Interviewer: The target is the pyridoxamine 5'-phosphate oxidase-like FMN-binding protein from Amycolatopsis methanolica.

Target sequence: MNPEEVAEFLHAGHTALVASHRSDRTIHLVPMWYEIVDGNPSMWSFARSQKVLNLRRDPTVTVLVEAGSEYQELRGVQLTGKARIVDDPAEVLRIGAQIHRKYNAPAEAGPQELPEALRRQAAKRVVIVVTVDRTASWDHRKLGGGY

Starting minibinder: MTKLEELKKKMRKLKKALKKDVKKSPALKQAYDMIDAIIKVDDEDINIEMLGPGVDVAELNAGNNKEILKHVYEVEKVVEEILAEK

In silico complex, binder last:
């Protein structure tokens, strides 16, 4: 994929698979909602979650976003980098709001209703912000079906 | 009762509270379906790391529904207790 295709694919609402190292050297791998905020893949999570504990100890992180069930339709972006844990309440709220806008069905309540519940949620969470060192991507639809 | 059994019990109560509004609210239907999917996973296969979205969507769209909010807070309390065991 070229950079514009990568950006479009990452915006399309697929979930991210987030890999981190446990203390026993095994891999912890979970699906997460995410958004690209200020150029960075960003996810929010309970402060005591396993992925947060792992990334505080060893910030090495891999993020995979993929789509397709048929070989000829496989697409993906792998992002490798370092995680930073953000716990500033205003930043957690700002970033969490953008993640929720990406994945939620249209809300029935007005903006004021959303900020209150979101502030309560943000108070219990941190944001995982990934500084990306390396991007790899593939799009099997460009191969003309010839595998 | 294990903490996972307690969690599922609280999630079933939240699911029942959501059910009243699923026809009127696409967002509460989304929350209902996500919570129902987690309840159906065998206890040995539940990943605590995956529970947030359904509970969060329920809270964001509950408005003034005190029953939904009560059960949201009860589910979160059990999640935090499980996480505190680390």

Designer: All structures and binding changes here are computed predictions, not laboratory measurements.

Interviewer: Would you expect E49D with V55W to loosen the binder's hold?

Designer: No, the predicted hold tightens greatly, making this the current lead. Both mutations sit in the binder's third helix. The shorter Asp49 keeps the salt bridge to the target's Lys51 and adds hydrogen bonds to His28 and the Lys51 backbone. The binder's Trp55 only grazes the target's Phe46 and Arg125. Aspartate's closer fit may explain the gain, though neither mutation appears alone.

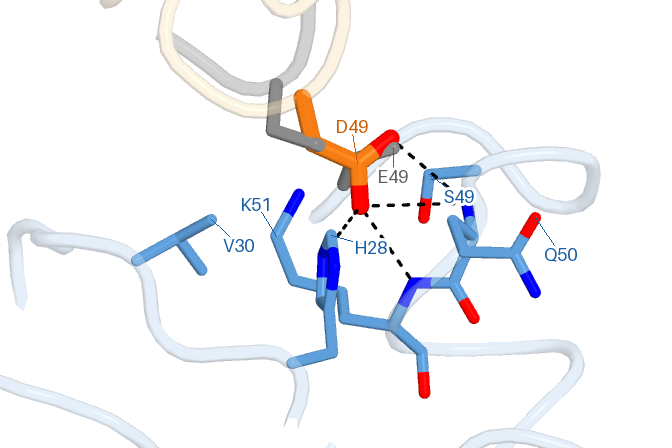
E49D beside target His28, Val30, Ser49, Gln50 and Lys51, with the old side chain gray, the new one orange and target residues blue. In every panel, a dashed line is a polar contact in that particular model; the text follows the consensus of the predictions, so the two can differ.

Interviewer: Do L60H, E76Q and E80K hurt or help?

Designer: They hurt badly, leaving no reliable predicted complex. The binder's Leu60 lies against the target's His100, Pro115, Ala117 and Leu118, a largely nonpolar patch that may suit histidine poorly. The other mutations remove fourth-helix salt bridges to the target's Arg120 and Lys124, and put a positive charge near that lysine.

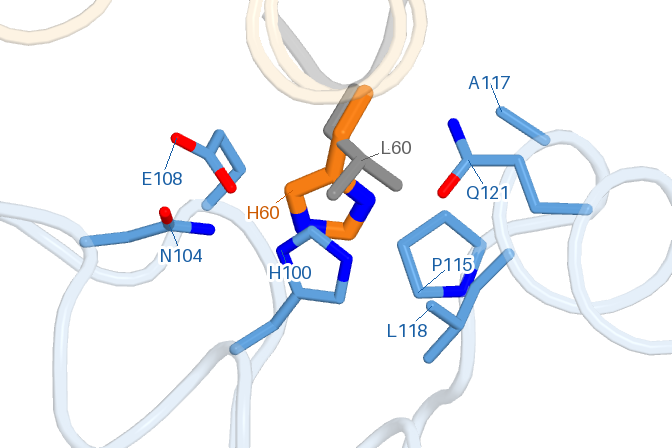
L60H overlaid on the earlier pose, near target His100, Pro115, Ala117 and Leu118.

Interviewer: Which direction does binding move with P53N and G54A?

Designer: Upward in the prediction, and both carry forward. The binder's Asn53 rests against the target's Trp33, as proline did, while Ala54 makes no lasting contact. Replacing proline and glycine may steady the third helix. Nearby, the binder's Asn47 gains a hydrogen bond to the target's Pro31 backbone and Ile48 meets Phe46, while Asp49 leaves the target's His28.

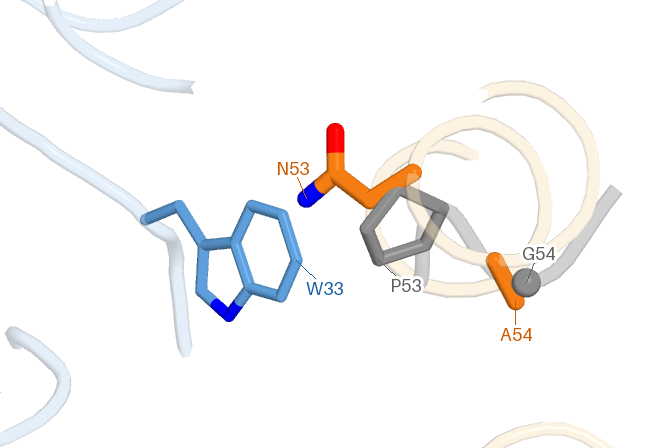
P53N and G54A with target Trp33.

Interviewer: What do D21E and P26K do to the interaction?

Designer: Nothing notable is predicted, so the current lead stays. The binder's position 21, in the first helix, has no stable target contact with either acid. Position 26, in the second, just brushes the target's Ala105 and Pro106 as proline or lysine.

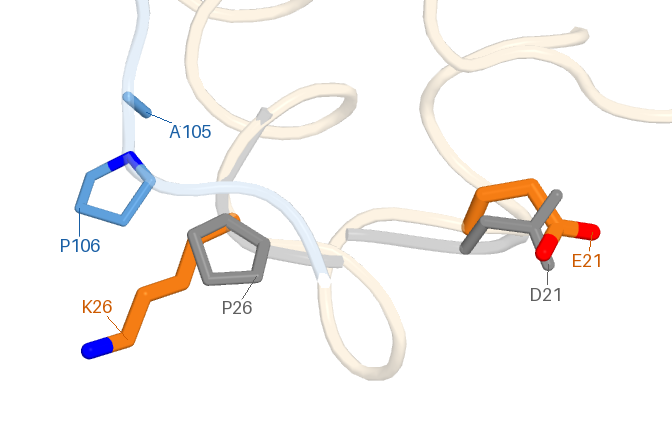
P26K and D21E with target Ala105 and Pro106.

Interviewer: Imagine the current lead with M34R and D49G. How would its affinity compare?

Designer: Predicted affinity is much lower. The binder's Arg34 still meets the target's Trp33. But Gly49 gives up aspartate's salt bridge to the target's Lys51 and its hydrogen bonds to Ser45 and the Phe46 backbone, a likely cost. The binder's Gln30 also loses its hydrogen bonds to the backbone of target Tyr103 and Ala105.

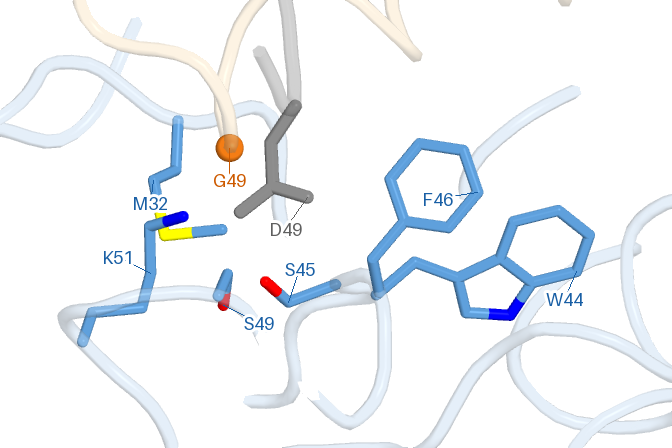
D49G near target Met32, Ser45, Phe46, Ser49 and Lys51.

Interviewer: Would you expect G52N with E59K to loosen the hold?

Designer: Yes, the modelled hold loosens sharply. The binder's Asn52 reaches the target's Phe46 and hydrogen-bonds to Arg125, which glycine did through its backbone. Lys59 abandons glutamate's contacts with the target's Ala117, Arg120 and Gln121, and the binder's Gln30 loses its backbone partners again. Either crowding at 52 or the charge reversal could contribute.

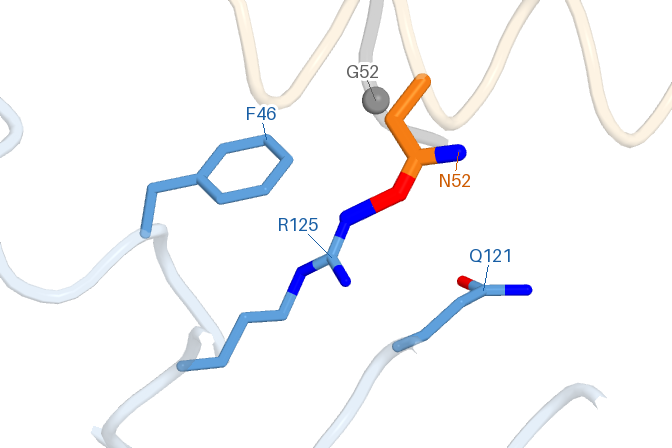
G52N with target Phe46, Gln121 and Arg125.

Interviewer: Do N53E and E76W hurt or help?

Designer: They hurt severely, and no trustworthy binding arrangement is predicted. Glu53 puts a charge where the binder meets the target's Trp33. Tryptophan at 76 cannot replace glutamate's salt bridges to the target's Arg120 and Lys124. Both are plausible causes.

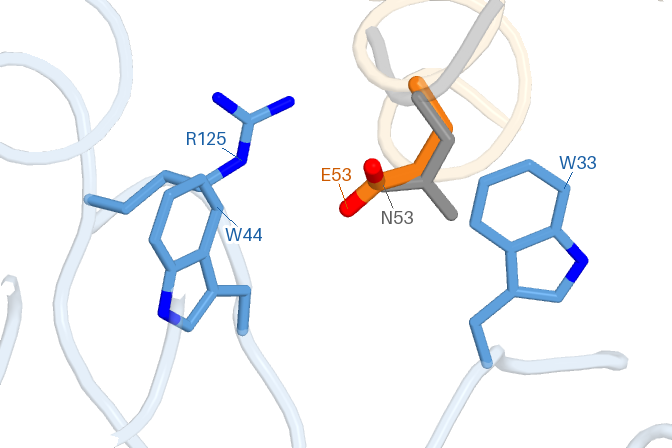
N53E with target Trp33, Trp44 and Arg125.

Interviewer: Which way does binding move with M34L and E59K?

Designer: Predicted binding stays flat, and the current lead is unchanged. The binder's Leu34 keeps methionine's nonpolar contact with the target's Trp33. Lys59 loses the salt bridge to the target's Arg120 but still hydrogen-bonds to Gln121. That bridge therefore looks dispensable, which casts suspicion on G52N in the earlier pairing.

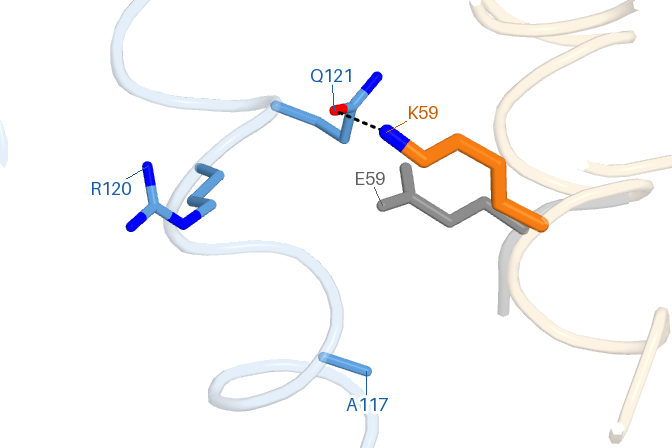
E59K with target Ala117, Arg120 and Gln121.

Interviewer: What do A27V and Y73Q do to the interaction?

Designer: They loosen it considerably in the prediction. The binder's Val27 presses against the target's Ala105, which alanine only skimmed, and nearby Gln30 loses its hydrogen bonds to that loop. Extra bulk may displace the loop contacts. However, Gln73 also forfeits the binder tyrosine's contact with the target's Arg120, so the cause is unresolved.

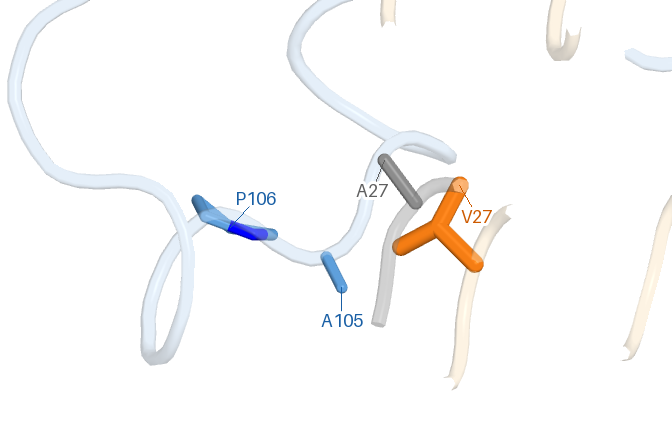
A27V beside target Ala105 and Pro106.

Interviewer: How would affinity compare with N47E and D49E?

Designer: Expected affinity is far lower. The binder's Glu47 trades a hydrogen bond to the target's Pro31 backbone for a salt bridge with Arg22. Glu49 still pairs with the target's Lys51, but sits by His28 and Gln50 instead of Met32 and Ser45. The binder's Ile48 loses the target's Phe46, and Met50 loses Met32 and Trp33. The extra salt bridge apparently cannot repay that shift.

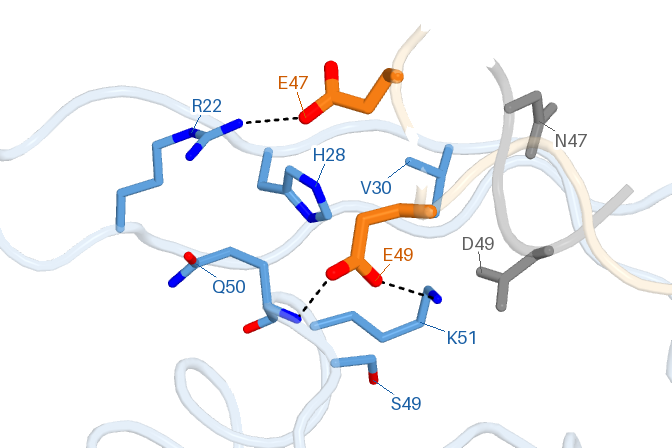
D49E and N47E, with the old binder overlaid on the new pose, near target Arg22, His28, Gln50 and Lys51.

Interviewer: Would A27W with K86Y loosen the hold?

Designer: Yes, the predicted loss is large. The binder's Trp27 reaches the target's Tyr103 and Asn104, but Gln30 again loses its hydrogen bonds there, consistent with crowding. At the binder's tail, Tyr86 makes only glancing contacts and drops a backbone hydrogen bond to the target's Arg48.

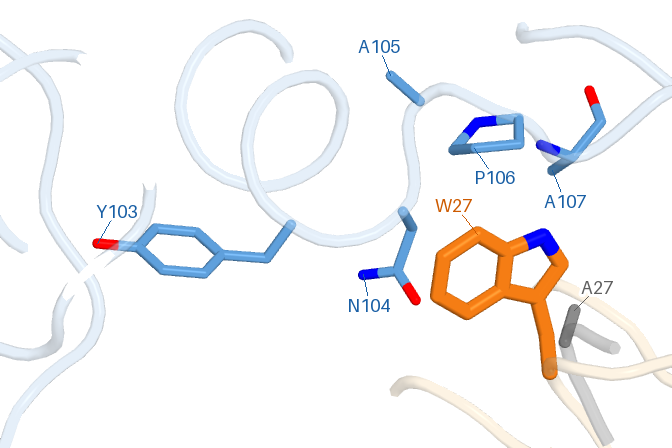
A27W with target Tyr103, Asn104, Ala105 and Pro106.

Interviewer: Do I48E and N53Q hurt or help?

Designer: They hurt predicted binding substantially. The binder's Glu48 still touches the target's Phe46 and adds Ser49, but a carboxylate probably suits that aromatic face less than isoleucine does. Gln53 keeps contact with the target's Trp33. Elsewhere, the binder's Gly52 loses its hydrogen bond to the target's Arg125, and Gln30 sits less snugly against Asn104 and Ala105.

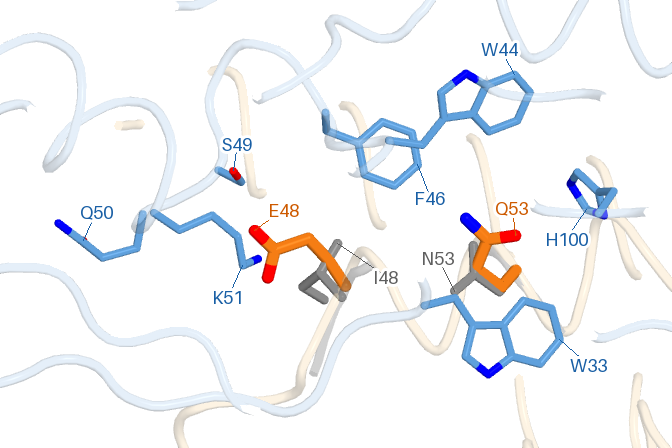
N53Q and I48E with target Trp33, Trp44, Phe46 and Ser49.

Interviewer: Where does binding go with A27H, D49A and E59D?

Designer: Steeply downward, with no dependable complex predicted. The binder's Ala49 cannot pair with the target's Lys51, His27 adds bulk beside the target's Ala105, and Asp59 shortens the side chain reaching the target's Gln121. The first two resemble earlier setbacks, but their effects cannot be separated.

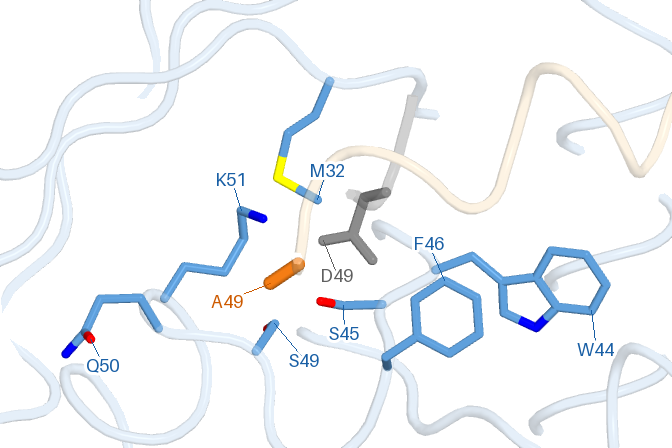
D49A overlaid on the earlier pose, near target Met32, Ser45, Phe46 and Lys51.

Interviewer: What do P26I and E59F do to the interaction?

Designer: They weaken it drastically in the prediction, which finds no convincing placement for the binder. Phe59 removes glutamate's polar links to the target's Arg120 and Gln121, and Ile26 changes a position at the edge of the target's Ala105 and Pro106. Both binder positions tolerated lysine, so the old contacts don't explain the collapse.

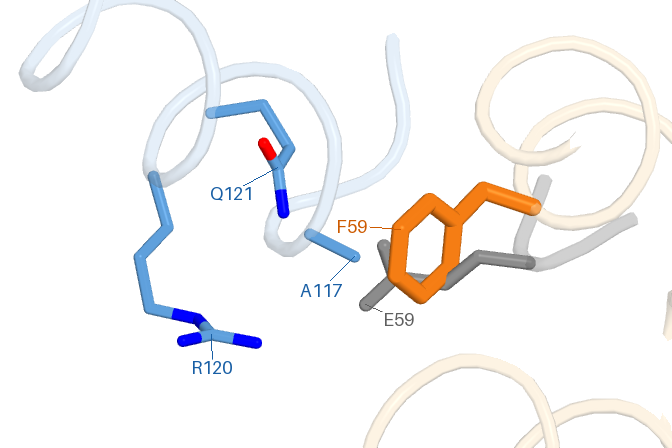
E59F with target Ala117, Arg120 and Gln121.

Interviewer: Imagine the current lead with Q30W and K86D. How does affinity compare?

Designer: Predicted affinity is lower. The binder's Trp30 lies against the target's Trp33, giving up glutamine's hydrogen bonds to the Tyr103 and Ala105 backbone, while the binder's Met34 loses its own contact with that tryptophan. Asp86 lets go of the target's Arg48. The new aromatic contact seems insufficient compensation.

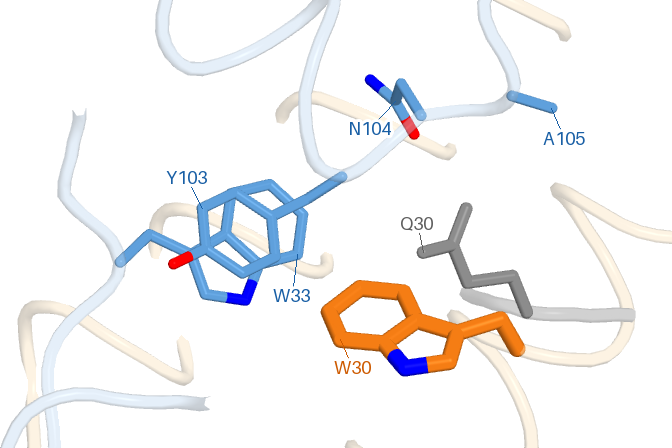
Q30W with target Trp33, Tyr103, Asn104 and Ala105.

Interviewer: Would you expect L4F, N47I and E59W to loosen the hold?

Designer: No, the predicted hold tightens, and this becomes the current lead. The binder's Trp59 lies across the target's Ala117, Arg120 and Gln121, trading polar bonds for broad contact. Neither Phe4, in the first helix, nor Ile47 steadily touches the target, so position 47 loses its bond to the target's Pro31. The binder's Asp45 now meets the target's Gln50, Ile46 meets Val30, and Asp49 returns to His28. The gain could come from tryptophan, this repositioning, or both.

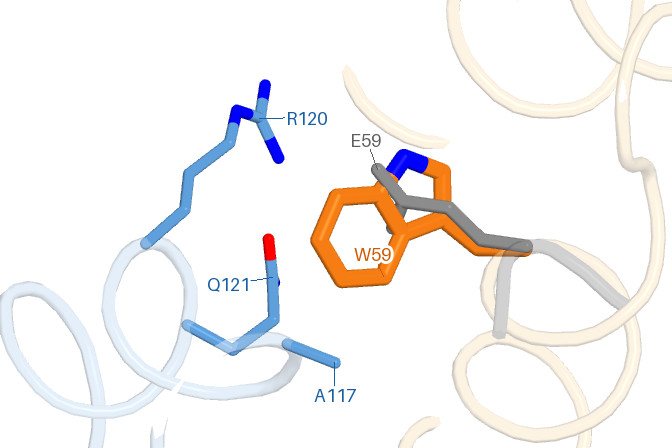
E59W with target Ala117, Arg120 and Gln121.

Interviewer: Do Q30M, E76Y and L83A hurt or help?

Designer: They hurt predicted binding heavily. The binder's Met30 touches the target's Trp33, but cannot make glutamine's hydrogen bonds. Tyr76 contacts the target's Phe46 and Lys124 at the expense of glutamate's salt bridges, and the binder's Glu80 loses its bridge too. Ala83 keeps the target's Arg48 but no longer reaches Phe46. All three mutations remove something plausibly useful.

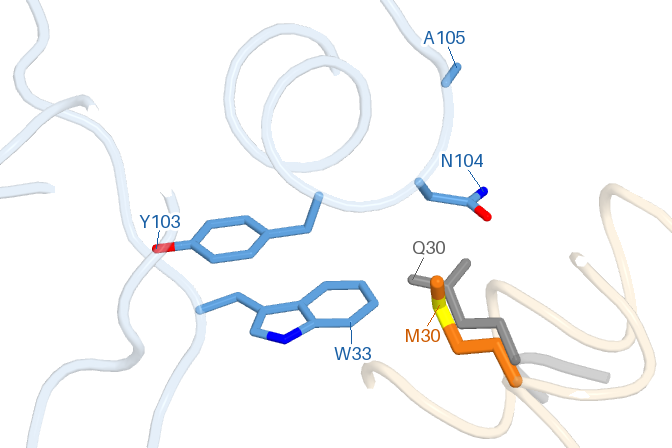
Q30M with target Trp33, Tyr103, Asn104 and Ala105.

Interviewer: Which direction does binding move with M50L, G52P and N53E?

Designer: Far downward in the prediction. The binder's Leu50 preserves contact with the target's Pro31. Pro52 leans against the target's Phe46 but may distort the binder's helix. Glu53 swaps asparagine's hydrogen bond to the target's Trp44 for one to the Trp33 backbone. The binder's Asp49 also loses a bond to the target's Gln50, and Gln30 loses some loop contact.

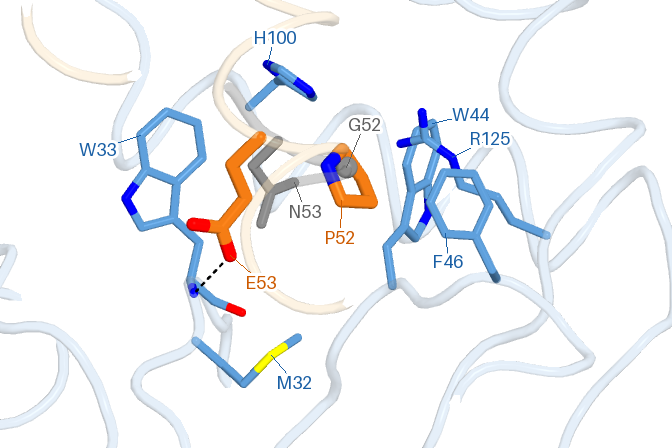
N53E and G52P with target Trp33, Trp44, Phe46 and Arg125.

Interviewer: Which design comes out best overall?

Designer: The one carrying L4F, N47I, E49D, P53N, G54A, V55W and E59W. It has a confidently modelled interface and is predicted to bind far better than the start.

Final sequence: MTKFEELKKKMRKLKKALKKDVKKSPALKQAYDMIDAIIKVDDEDIIIDMLGNAWDVAWLNAGNNKEILKHVYEVEKVVEEILAEK

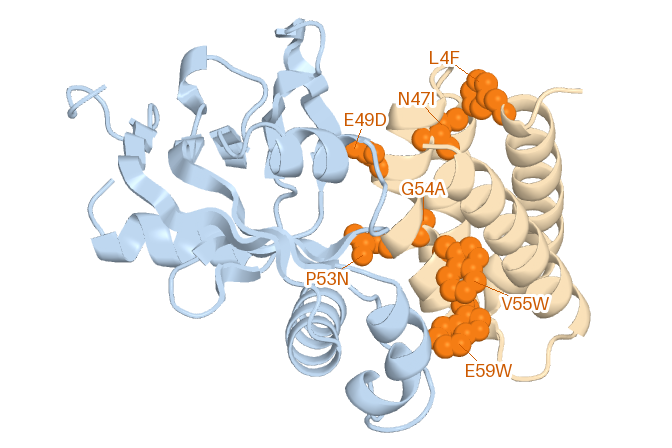
The final complex, with the target pale blue, the binder pale orange and side chains that differ from the start as orange spheres.

Interviewer: What does this target want from a binder?

Designer: The predictions favor precise polar anchors amid nonpolar contact. The binder's Asp49 engages the target's His28, Gln50 and Lys51, and its Gln30 bonds to the backbone of target Tyr103 and Ala105. Acids at binder positions 56, 76 and 80 meet the target's Arg125, Arg120 and Lys124, while Asn53 fits against the target's Trp33 and Trp44.

Nonpolar side chains at binder positions 34 and 57 cover the target's Trp33, and those at 48, 79 and 83 cover Phe46. The binder's Trp59 and Leu60 spread over the target helix around Ala117.

The predictions disfavor designs that enlarge the binder's Ala27 or Gly52, replace Gln30, Asp49, Asn53 or Glu76, or make 48 or 60 polar. Every round combines mutations, so these are patterns rather than isolated effects.